Mutations in an antibody Fv against a UbiC transcription regulator-associated domain-containing protein

The target, from Candidatus Rokubacteria bacterium: MNRQYYALTSQNPQLLGWRIVGLGVTAAEAERVAIATLPPLRADDLFAQTDHRNLRIVSRTEARRRYGITDHVVTSYYETDADRFLGDHQEA

The starting Fv, with each chain numbered sequentially: VH: QVQLQQSAAELARPGASVKMSCKASGYTFTGFAMHWIKQRPGQGLEWIGYILPIYDDAEYNQKFRDKTTLTADKSSSTAYMQLSSLTSEDSAVYYCARQYTPDLAFAYWGQGTLVTVSA VL: QAVVTQESALTTSPGETVTLTCRSSTGAVTTSDYPNWVQEKPDHLFTGLIGGTSNRVPGVPARFSGSLIGDKAALTITGAQTEDEAIYFCALDGADYSVFGGGTKLTVL

The predicted pose of the binder on its target:
Amino acid sequence: MNRQYYALTSQNPQLLGWRIVGLGVTAAEAERVAIATLPPLRADDLFAQTDHRNLRIVSRTEARRRYGITDHVVTSYYETDADRFLGDHQEA
Amino acid sequence: QVQLQQSAAELARPGASVKMSCKASGYTFTGFAMHWIKQRPGQGLEWIGYILPIYDDAEYNQKFRDKTTLTADKSSSTAYMQLSSLTSEDSAVYYCARQYTPDLAFAYWGQGTLVTVSA
Amino acid sequence: QAVVTQESALTTSPGETVTLTCRSSTGAVTTSDYPNWVQEKPDHLFTGLIGGTSNRVPGVPARFSGSLIGDKAALTITGAQTEDEAIYFCALDGADYSVFGGGTKLTVL
């Protein structure tokens, strides 16, 4: 496998977890793919603003360790909370 | 409220195996990594590894890879650690600790399970 | 693997500000080491305090803060209280493995 970096984002990490929006052999490649995948930044598009603000570029090892993203993870989808890794600010 | 309830103390002979549990409540068990940490009497802490309960998928500190097996049972919200081929060096208190965010690996701790290995 | 070094013991008084430090044998501690701080009180009562350098665990009092000072991670207790008497562990949470320091025994007199 030649891809070593993940670009991750989320609309709400506490509710939705993290999703993959880019992959690459380098961090720069993963970021370029993510920018091409995400909607363009616009002043009237709060969803695009949130995705760009939350964008993180991480190694494969870090994606697994901190974000629960492994070879088993299904990317870029909406699932029930019971089956989604929620490795962020979940508070009652 | 987040709670991690660990199983009772174990007394074992050298060469035996023990399996301890960490039962989670107050949160979505599959949503967070679970770490395991060893504390020998009067000493510091050693990181053993972690499990991703959603996939029953573990990673280990190389030092513990041949000693430990981490598993998770989603249906009971319980993480397990098995120690094999016990020696006196395995006498310690063992903790489970839950990740909270990508930044907060050791946010919530169980009460510990004491393992005593005695000839 | 890295060795993480902390002061073995510190003494402070109620109301004083005290800073505990965490040094890595491999170089300066940065945000990419994701420093975590954990408190141990008597009878093996462990509580996470801080991770990712400065992010508090929910419910941790605001008097606990984390930072980088020079080449070390630091835990600062602003206005120490008698119940803050405990052992404080630093951990550097690397992508491949985590390493704990030896712990600092904080005495509040």

All structures and effects described here are computed predictions, not measurements.

Mutant 1. The binder is altered by heavy-chain T28M, G31N and L52Y. Its predicted grip on the target is thereby tightened. In CDR-H2, L52 only rests against target G68, whereas Y52 lies along target R65, Y67 and G68 and hydrogen-bonds to the backbone of R65, R66 and G68. The pose shifts: CDR-H1 position 31 leaves target L86 and G87, and M28 and N31 lightly contact the target's L15–G17 stretch. Tyrosine plausibly suits the exposed backbone at a helix end, though the credit cannot be divided. All three mutations enter the current lead.

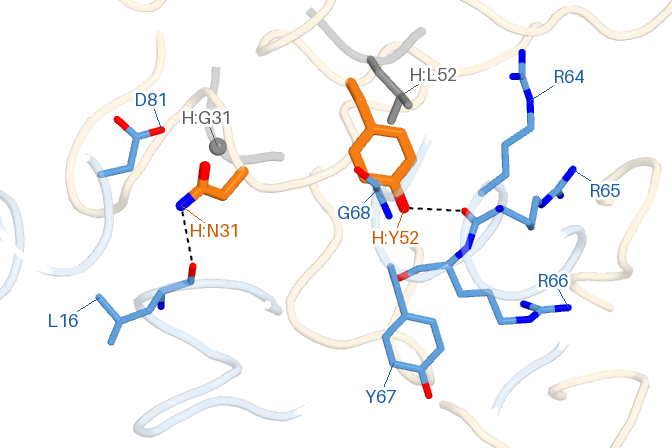
Heavy-chain L52Y and G31N near target L16 and R64–G68, with old side chains gray, new ones orange and target residues blue. The close-ups each come from a single predicted structure, whose polar contacts are dashed; some don't hold up in repeat predictions, and the text doesn't count them.

Mutant 2. Heavy-chain I54V, Y55F and P102G likely give a far poorer binder than the current lead. No reliable complex is predicted. In the lead, I54 has no stable contact, Y55 covers target T70, H72 and V73, and P102 in CDR-H3 sits against target W18, R66 and Y67. Glycine removes the proline ring and frees the loop, a possible but unisolated cause.

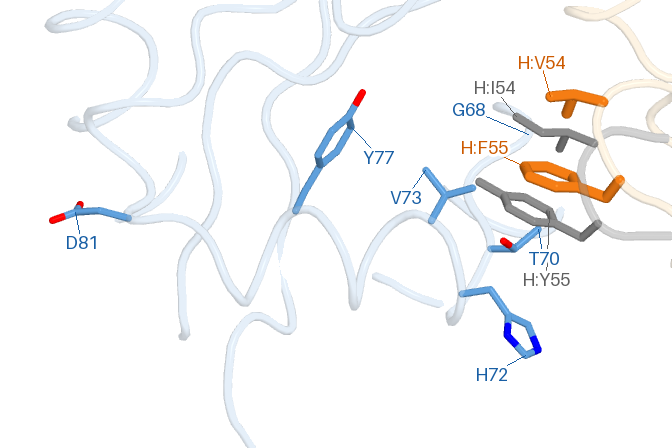
Heavy-chain Y55F and I54V near target T70, H72 and V73.

Mutant 3. Heavy-chain D56N and L104I leave the Fv a much stronger predicted binder. Neither position, in CDR-H2 and CDR-H3 respectively, contacts the target steadily before or after, so direct contacts do not explain the gain. Heavy-chain D57 does trade its salt bridge with target R64 for hydrogen bonds to target T70 and H72, and Y52 gains contact with T70. Removing the charge next to D57 may help it reorient. Both mutations are carried forward.

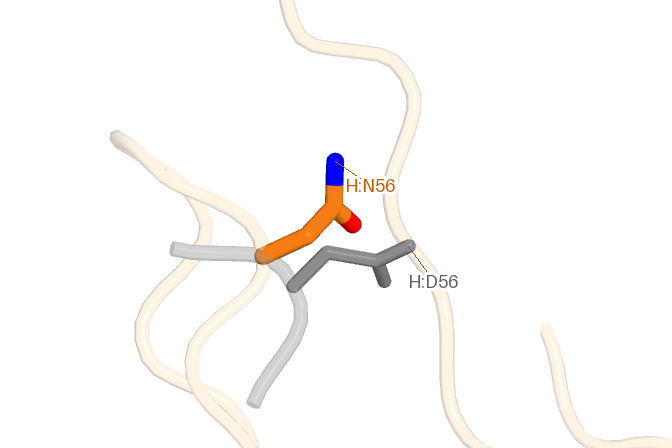
Heavy-chain D56N, with no target residue close enough to be drawn.

Mutant 4. For the variant with heavy-chain Y52K and light-chain Y34E, binding probably deteriorates sharply. The complex cannot be placed with confidence. Y52 supplied backbone hydrogen bonds, while Y34 in CDR-L1 hydrogen-bonded to target E62 and lay against target R66. Both rings are lost, and the new charges may be mismatched, with lysine near target arginines and glutamate near E62.

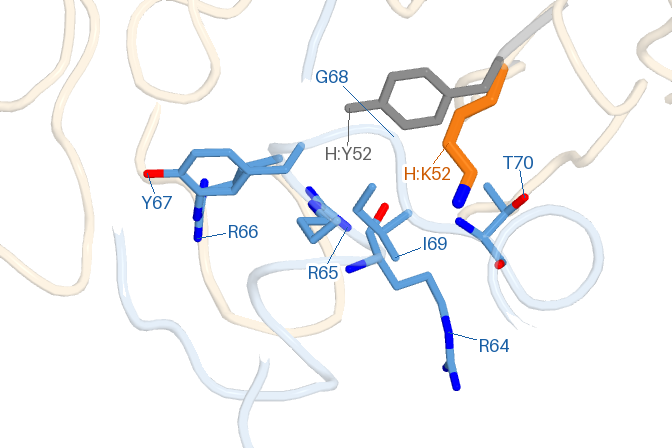
Heavy-chain Y52K laid onto the lead's pose, near target R64–T70.

Mutant 5. The model suggests that heavy-chain Y50W and R98M leave affinity much lower than before. W50 in CDR-H2 still lies against target R65, as Y50 did, and M98 in CDR-H3 gives up only a marginal contact with target Q14. However, heavy-chain Y52 loses its contact with R65 and its hydrogen bonds to the backbone of target R65 and R66. The bulkier tryptophan may displace it, although R98M could also contribute.

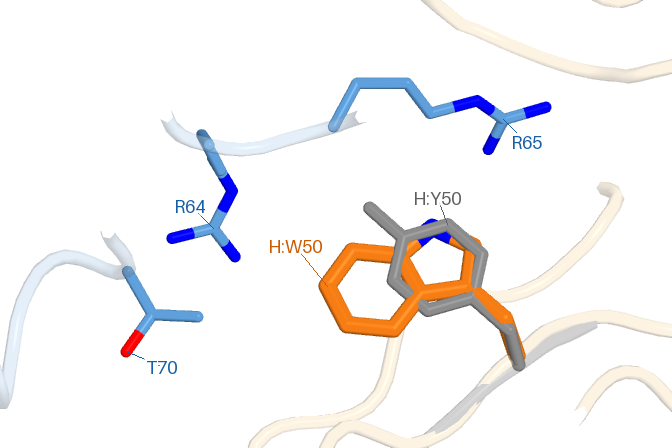
Heavy-chain Y50W near target R64, R65 and T70.

Mutant 6. The binder is altered by heavy-chain P102I and light-chain Y34F and D93Y. Its modelled grip is greatly loosened, and no dependable pose emerges. Y34F removes the hydroxyl available to target E62, and P102I replaces the compact ring beside target W18. D93Y removes the CDR-L3 carboxylate that paired with target R65 and R66. Any of these could matter, since all three original residues touch R66.

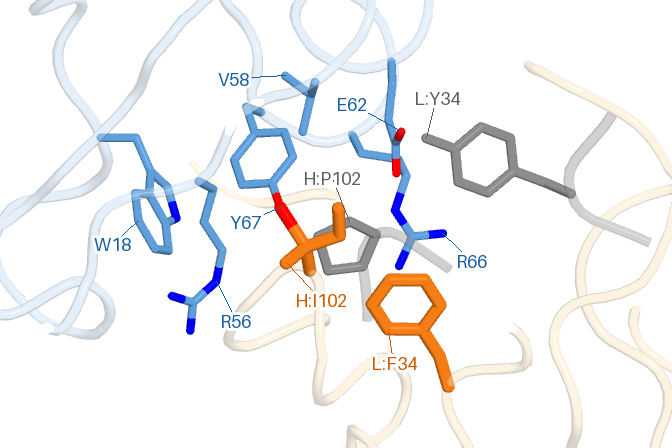
Heavy-chain P102I and light-chain Y34F near target W18, E62, R66 and Y67.

Mutant 7. Heavy-chain D57F with light-chain S32T and Y34L likely makes a far poorer binder than the current lead. F57 lies against target R64 and T70 but cannot form the hydrogen bonds of D57 to T70 and H72. Likewise, L34 keeps contact with target R66 but loses the bond to E62. Light-chain position 32 only grazes R66 either way. Nonpolar contact appears a poor substitute for these polar interactions.

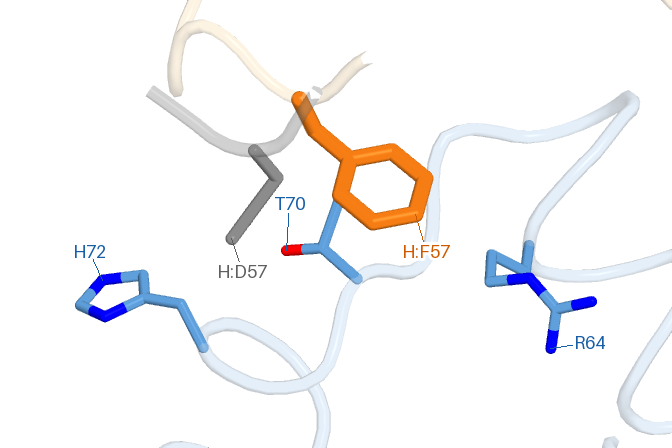
Heavy-chain D57F near target R64, T70 and H72.

Mutant 8. Heavy-chain F32L and D57T leave the Fv a weaker predicted binder. In CDR-H1, L32 only brushes target Q14, which F32 lay against. T57 scarcely reaches target T70 and forms neither of the aspartate's hydrogen bonds, so polarity alone seems insufficient there. Heavy-chain Y52 also loses its bond to the target G68 backbone, and Y55 loses contact with target H72.

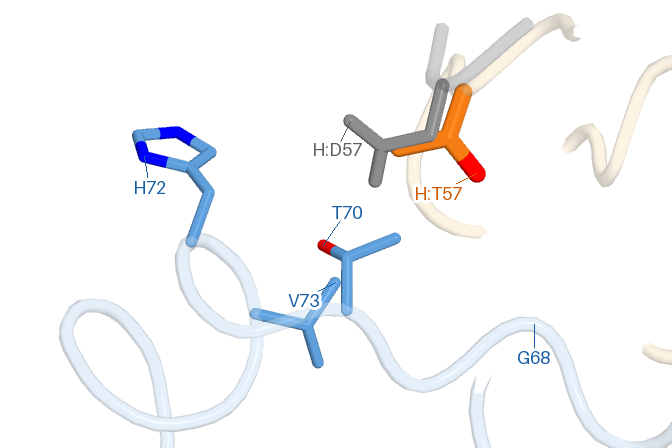
Heavy-chain D57T near target T70, H72 and V73.

Mutant 9. For the heavy-chain F32I and Y52H variant, binding probably deteriorates markedly. I32 loses target Q14. H52 still touches target G68 but bonds to the backbone of target R64 in place of the tyrosine's partners, perhaps because it is shorter. The pose shifts, and heavy-chain M28 and N31 lose their hold on target L15 and G17. A new salt bridge from heavy-chain D103 to target R56 does not appear to compensate.

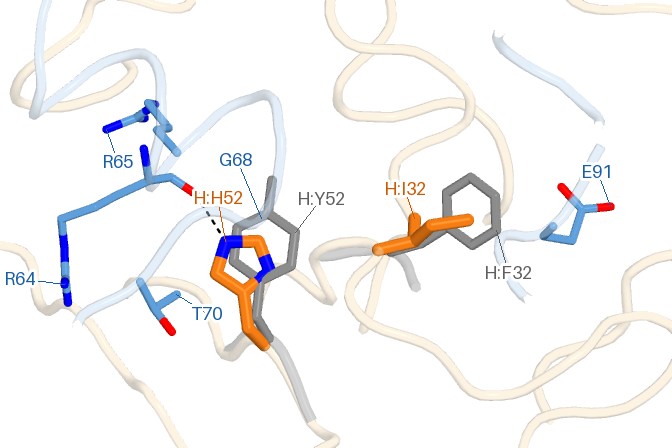
Heavy-chain Y52H and F32I near target R64, R65 and G68, with the lead laid onto the mutant's pose.

Mutant 10. The model suggests that heavy-chain I54L and Y55F leave affinity higher than before. L54 just reaches target V73, where I54 had no stable contact. F55 keeps the tyrosine's contacts with target H72 and V73 and adds S76, so this helical face seems to need the ring but not its hydroxyl. Light-chain G94 also gains a backbone hydrogen bond to target R66. Both mutations join the current lead. Y55F also occurs in mutant 2, which points to I54V or P102G as the likelier problem there.

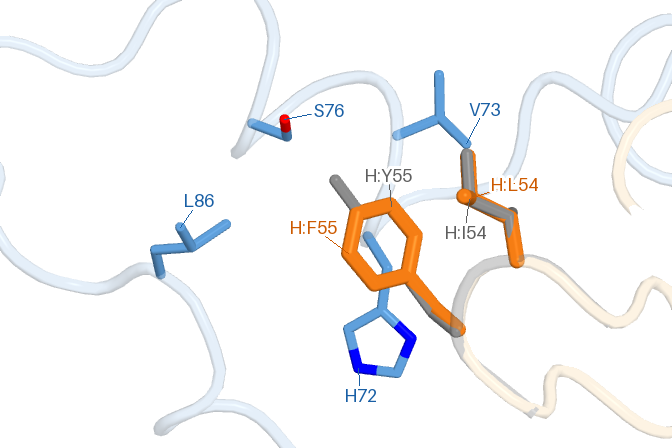
Heavy-chain Y55F and I54L near target H72, V73 and S76, with the preceding lead laid onto the mutant's pose.

Mutant 11. The binder is altered by heavy-chain Y50N, F55R and Y100H. Its predicted grip is loosened considerably. N50 retains little contact with target R65, and R55 abandons the target's H72–S76 face for a salt bridge with target D71. In CDR-H3, H100 makes a backbone hydrogen bond with target Q14, against which Y100 rested. Heavy-chain D57 returns to target R64, losing T70 and H72. The added ion pairs seem not to repay the lost aromatic contacts and hydrogen bonds.

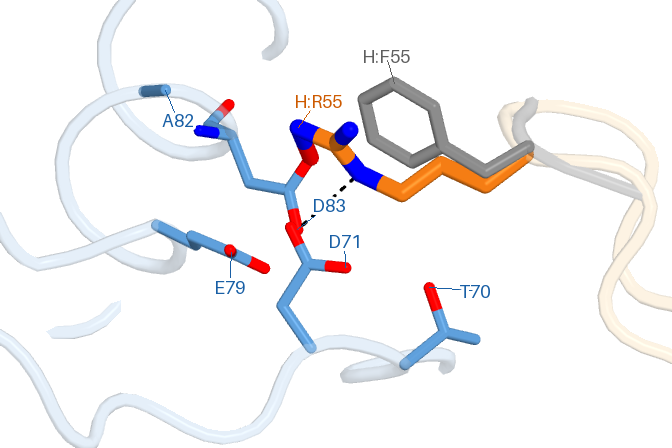
Heavy-chain F55R near target T70 and D71, with the lead laid onto the mutant's pose.

Mutant 12. Heavy-chain Y52P and F55G with light-chain Y97V likely yield a much poorer binder than the current lead. The prediction settles on no trustworthy arrangement. CDR-H2 loses the rings that met target R65, G68 and the H72–S76 face, and proline and glycine may also reshape the loop. Y97 in CDR-L3 only skimmed target R65, so its replacement is a less obvious cause.

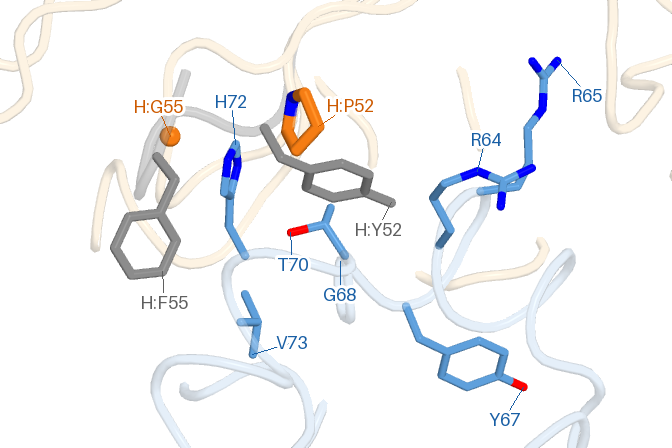
Heavy-chain Y52P and F55G laid onto the lead's pose, near target R65, G68, H72 and V73.

Mutant 13. Heavy-chain Y52R and light-chain G94R leave the Fv a far weaker predicted binder, with no reliable pose. In the lead, Y52 and the backbone of G94 in CDR-L3 both hydrogen-bond to target R65 and R66. The new arginines would bring positive charge to an already basic patch, and a long side chain at position 94 may obstruct the close backbone approach.

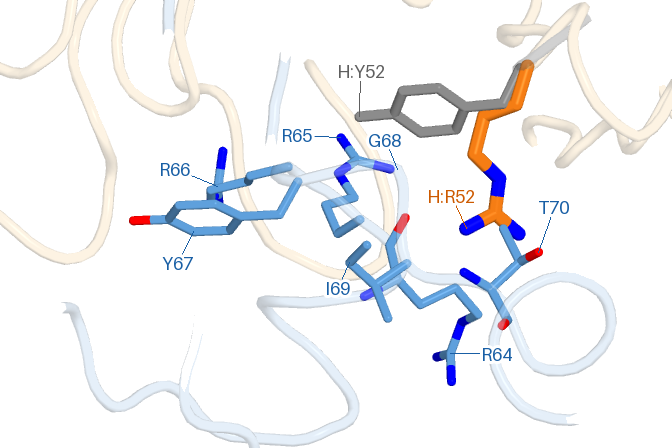
Heavy-chain Y52R laid onto the lead's pose, near target R64–T70.

Mutant 14. For the heavy-chain Y50G and P102S variant, binding probably deteriorates severely. Its placement on the target is uncertain. Glycine removes the ring that supported target R65, while serine offers less nonpolar surface than proline to target W18, R66 and Y67. Their separate effects are unknown.

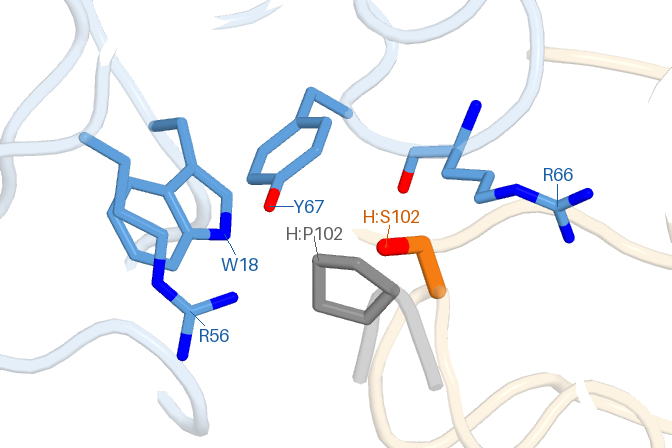
Heavy-chain P102S laid onto the lead's pose, near target W18, R66 and Y67.

Mutant 15. The model suggests that heavy-chain F32L and P102S leave affinity far lower than before. L32 keeps target Q14 but loses L15 and G17, which F32 reaches in the current lead. S102 stays against target R66 and Y67 and hydrogen-bonds to Y67, but loses W18. Heavy-chain Y52 also loses its bond to the R66 backbone. Every mutant that replaces P102 fares much worse, suggesting a need for its rigid ring, though none changes it alone.

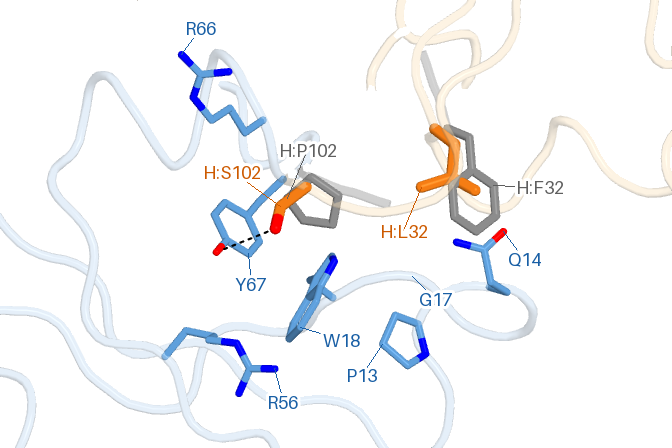
Heavy-chain P102S and F32L near target Q14, G17, W18, R66 and Y67.

Mutant 16. The binder is altered by heavy-chain Y52I and light-chain Y97L. Its expected grip is greatly loosened, and no credible complex results. The isoleucine side chain cannot reproduce the hydrogen bonds of Y52 to the target backbone at R65, R66 and G68. Because Y97 had only a glancing contact with target R65, position 52 is the likelier cause.

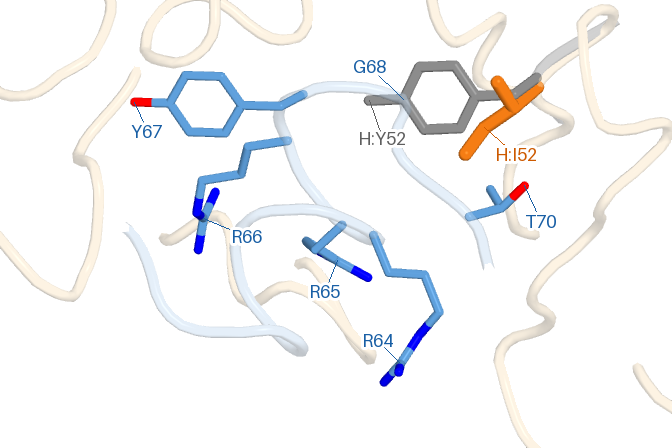
Heavy-chain Y52I laid onto the lead's pose, near target R64–G68 and T70.

The best design overall is mutant 10, which carries heavy-chain T28M, G31N, L52Y, I54L, Y55F, D56N and L104I with an unchanged light chain. It has a confidently modelled interface and is predicted to bind far better than the starting Fv.

Its sequence is: VH: QVQLQQSAAELARPGASVKMSCKASGYMFTNFAMHWIKQRPGQGLEWIGYIYPLFNDAEYNQKFRDKTTLTADKSSSTAYMQLSSLTSEDSAVYYCARQYTPDIAFAYWGQGTLVTVSA VL: QAVVTQESALTTSPGETVTLTCRSSTGAVTTSDYPNWVQEKPDHLFTGLIGGTSNRVPGVPARFSGSLIGDKAALTITGAQTEDEAIYFCALDGADYSVFGGGTKLTVL

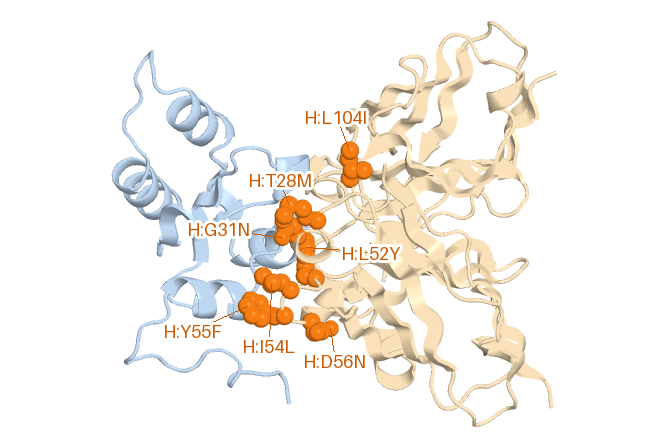
The final complex, with the target pale blue, the binder pale orange and side chains that differ from the start as orange spheres.

The predictions favor a binder centered on the target helix end at R64–Y67 and the adjoining G68, although the role of each position is inferred from combined mutations. Heavy-chain position 52 is best served by tyrosine, whose ring and hydroxyl can combine close contact with backbone hydrogen bonding. Heavy-chain W47 and Y50 support target R65, and P102 fits against target W18, R66 and Y67. Acidic side chains complement the target's arginines, with light-chain D93 at R65 and R66 and heavy-chain E59 at R64. Light-chain G94 and S98 add hydrogen bonds to this patch, and light-chain Y34 bonds to target E62.

On one flank, the predictions favor aspartate at heavy-chain 57 for target T70 and H72, beside a neutral N56, and phenylalanine at 55 for target H72, V73 and S76. On the other, heavy-chain M28, N31, F32 and Y100 cover target Q14–G17. They disfavor adding positive charge near the target's arginines, replacing heavy-chain Y52 or P102, enlarging or shrinking Y50, trimming F32, and exchanging the hydrogen-bonding side chains of heavy-chain D57 and light-chain Y34 for nonpolar ones.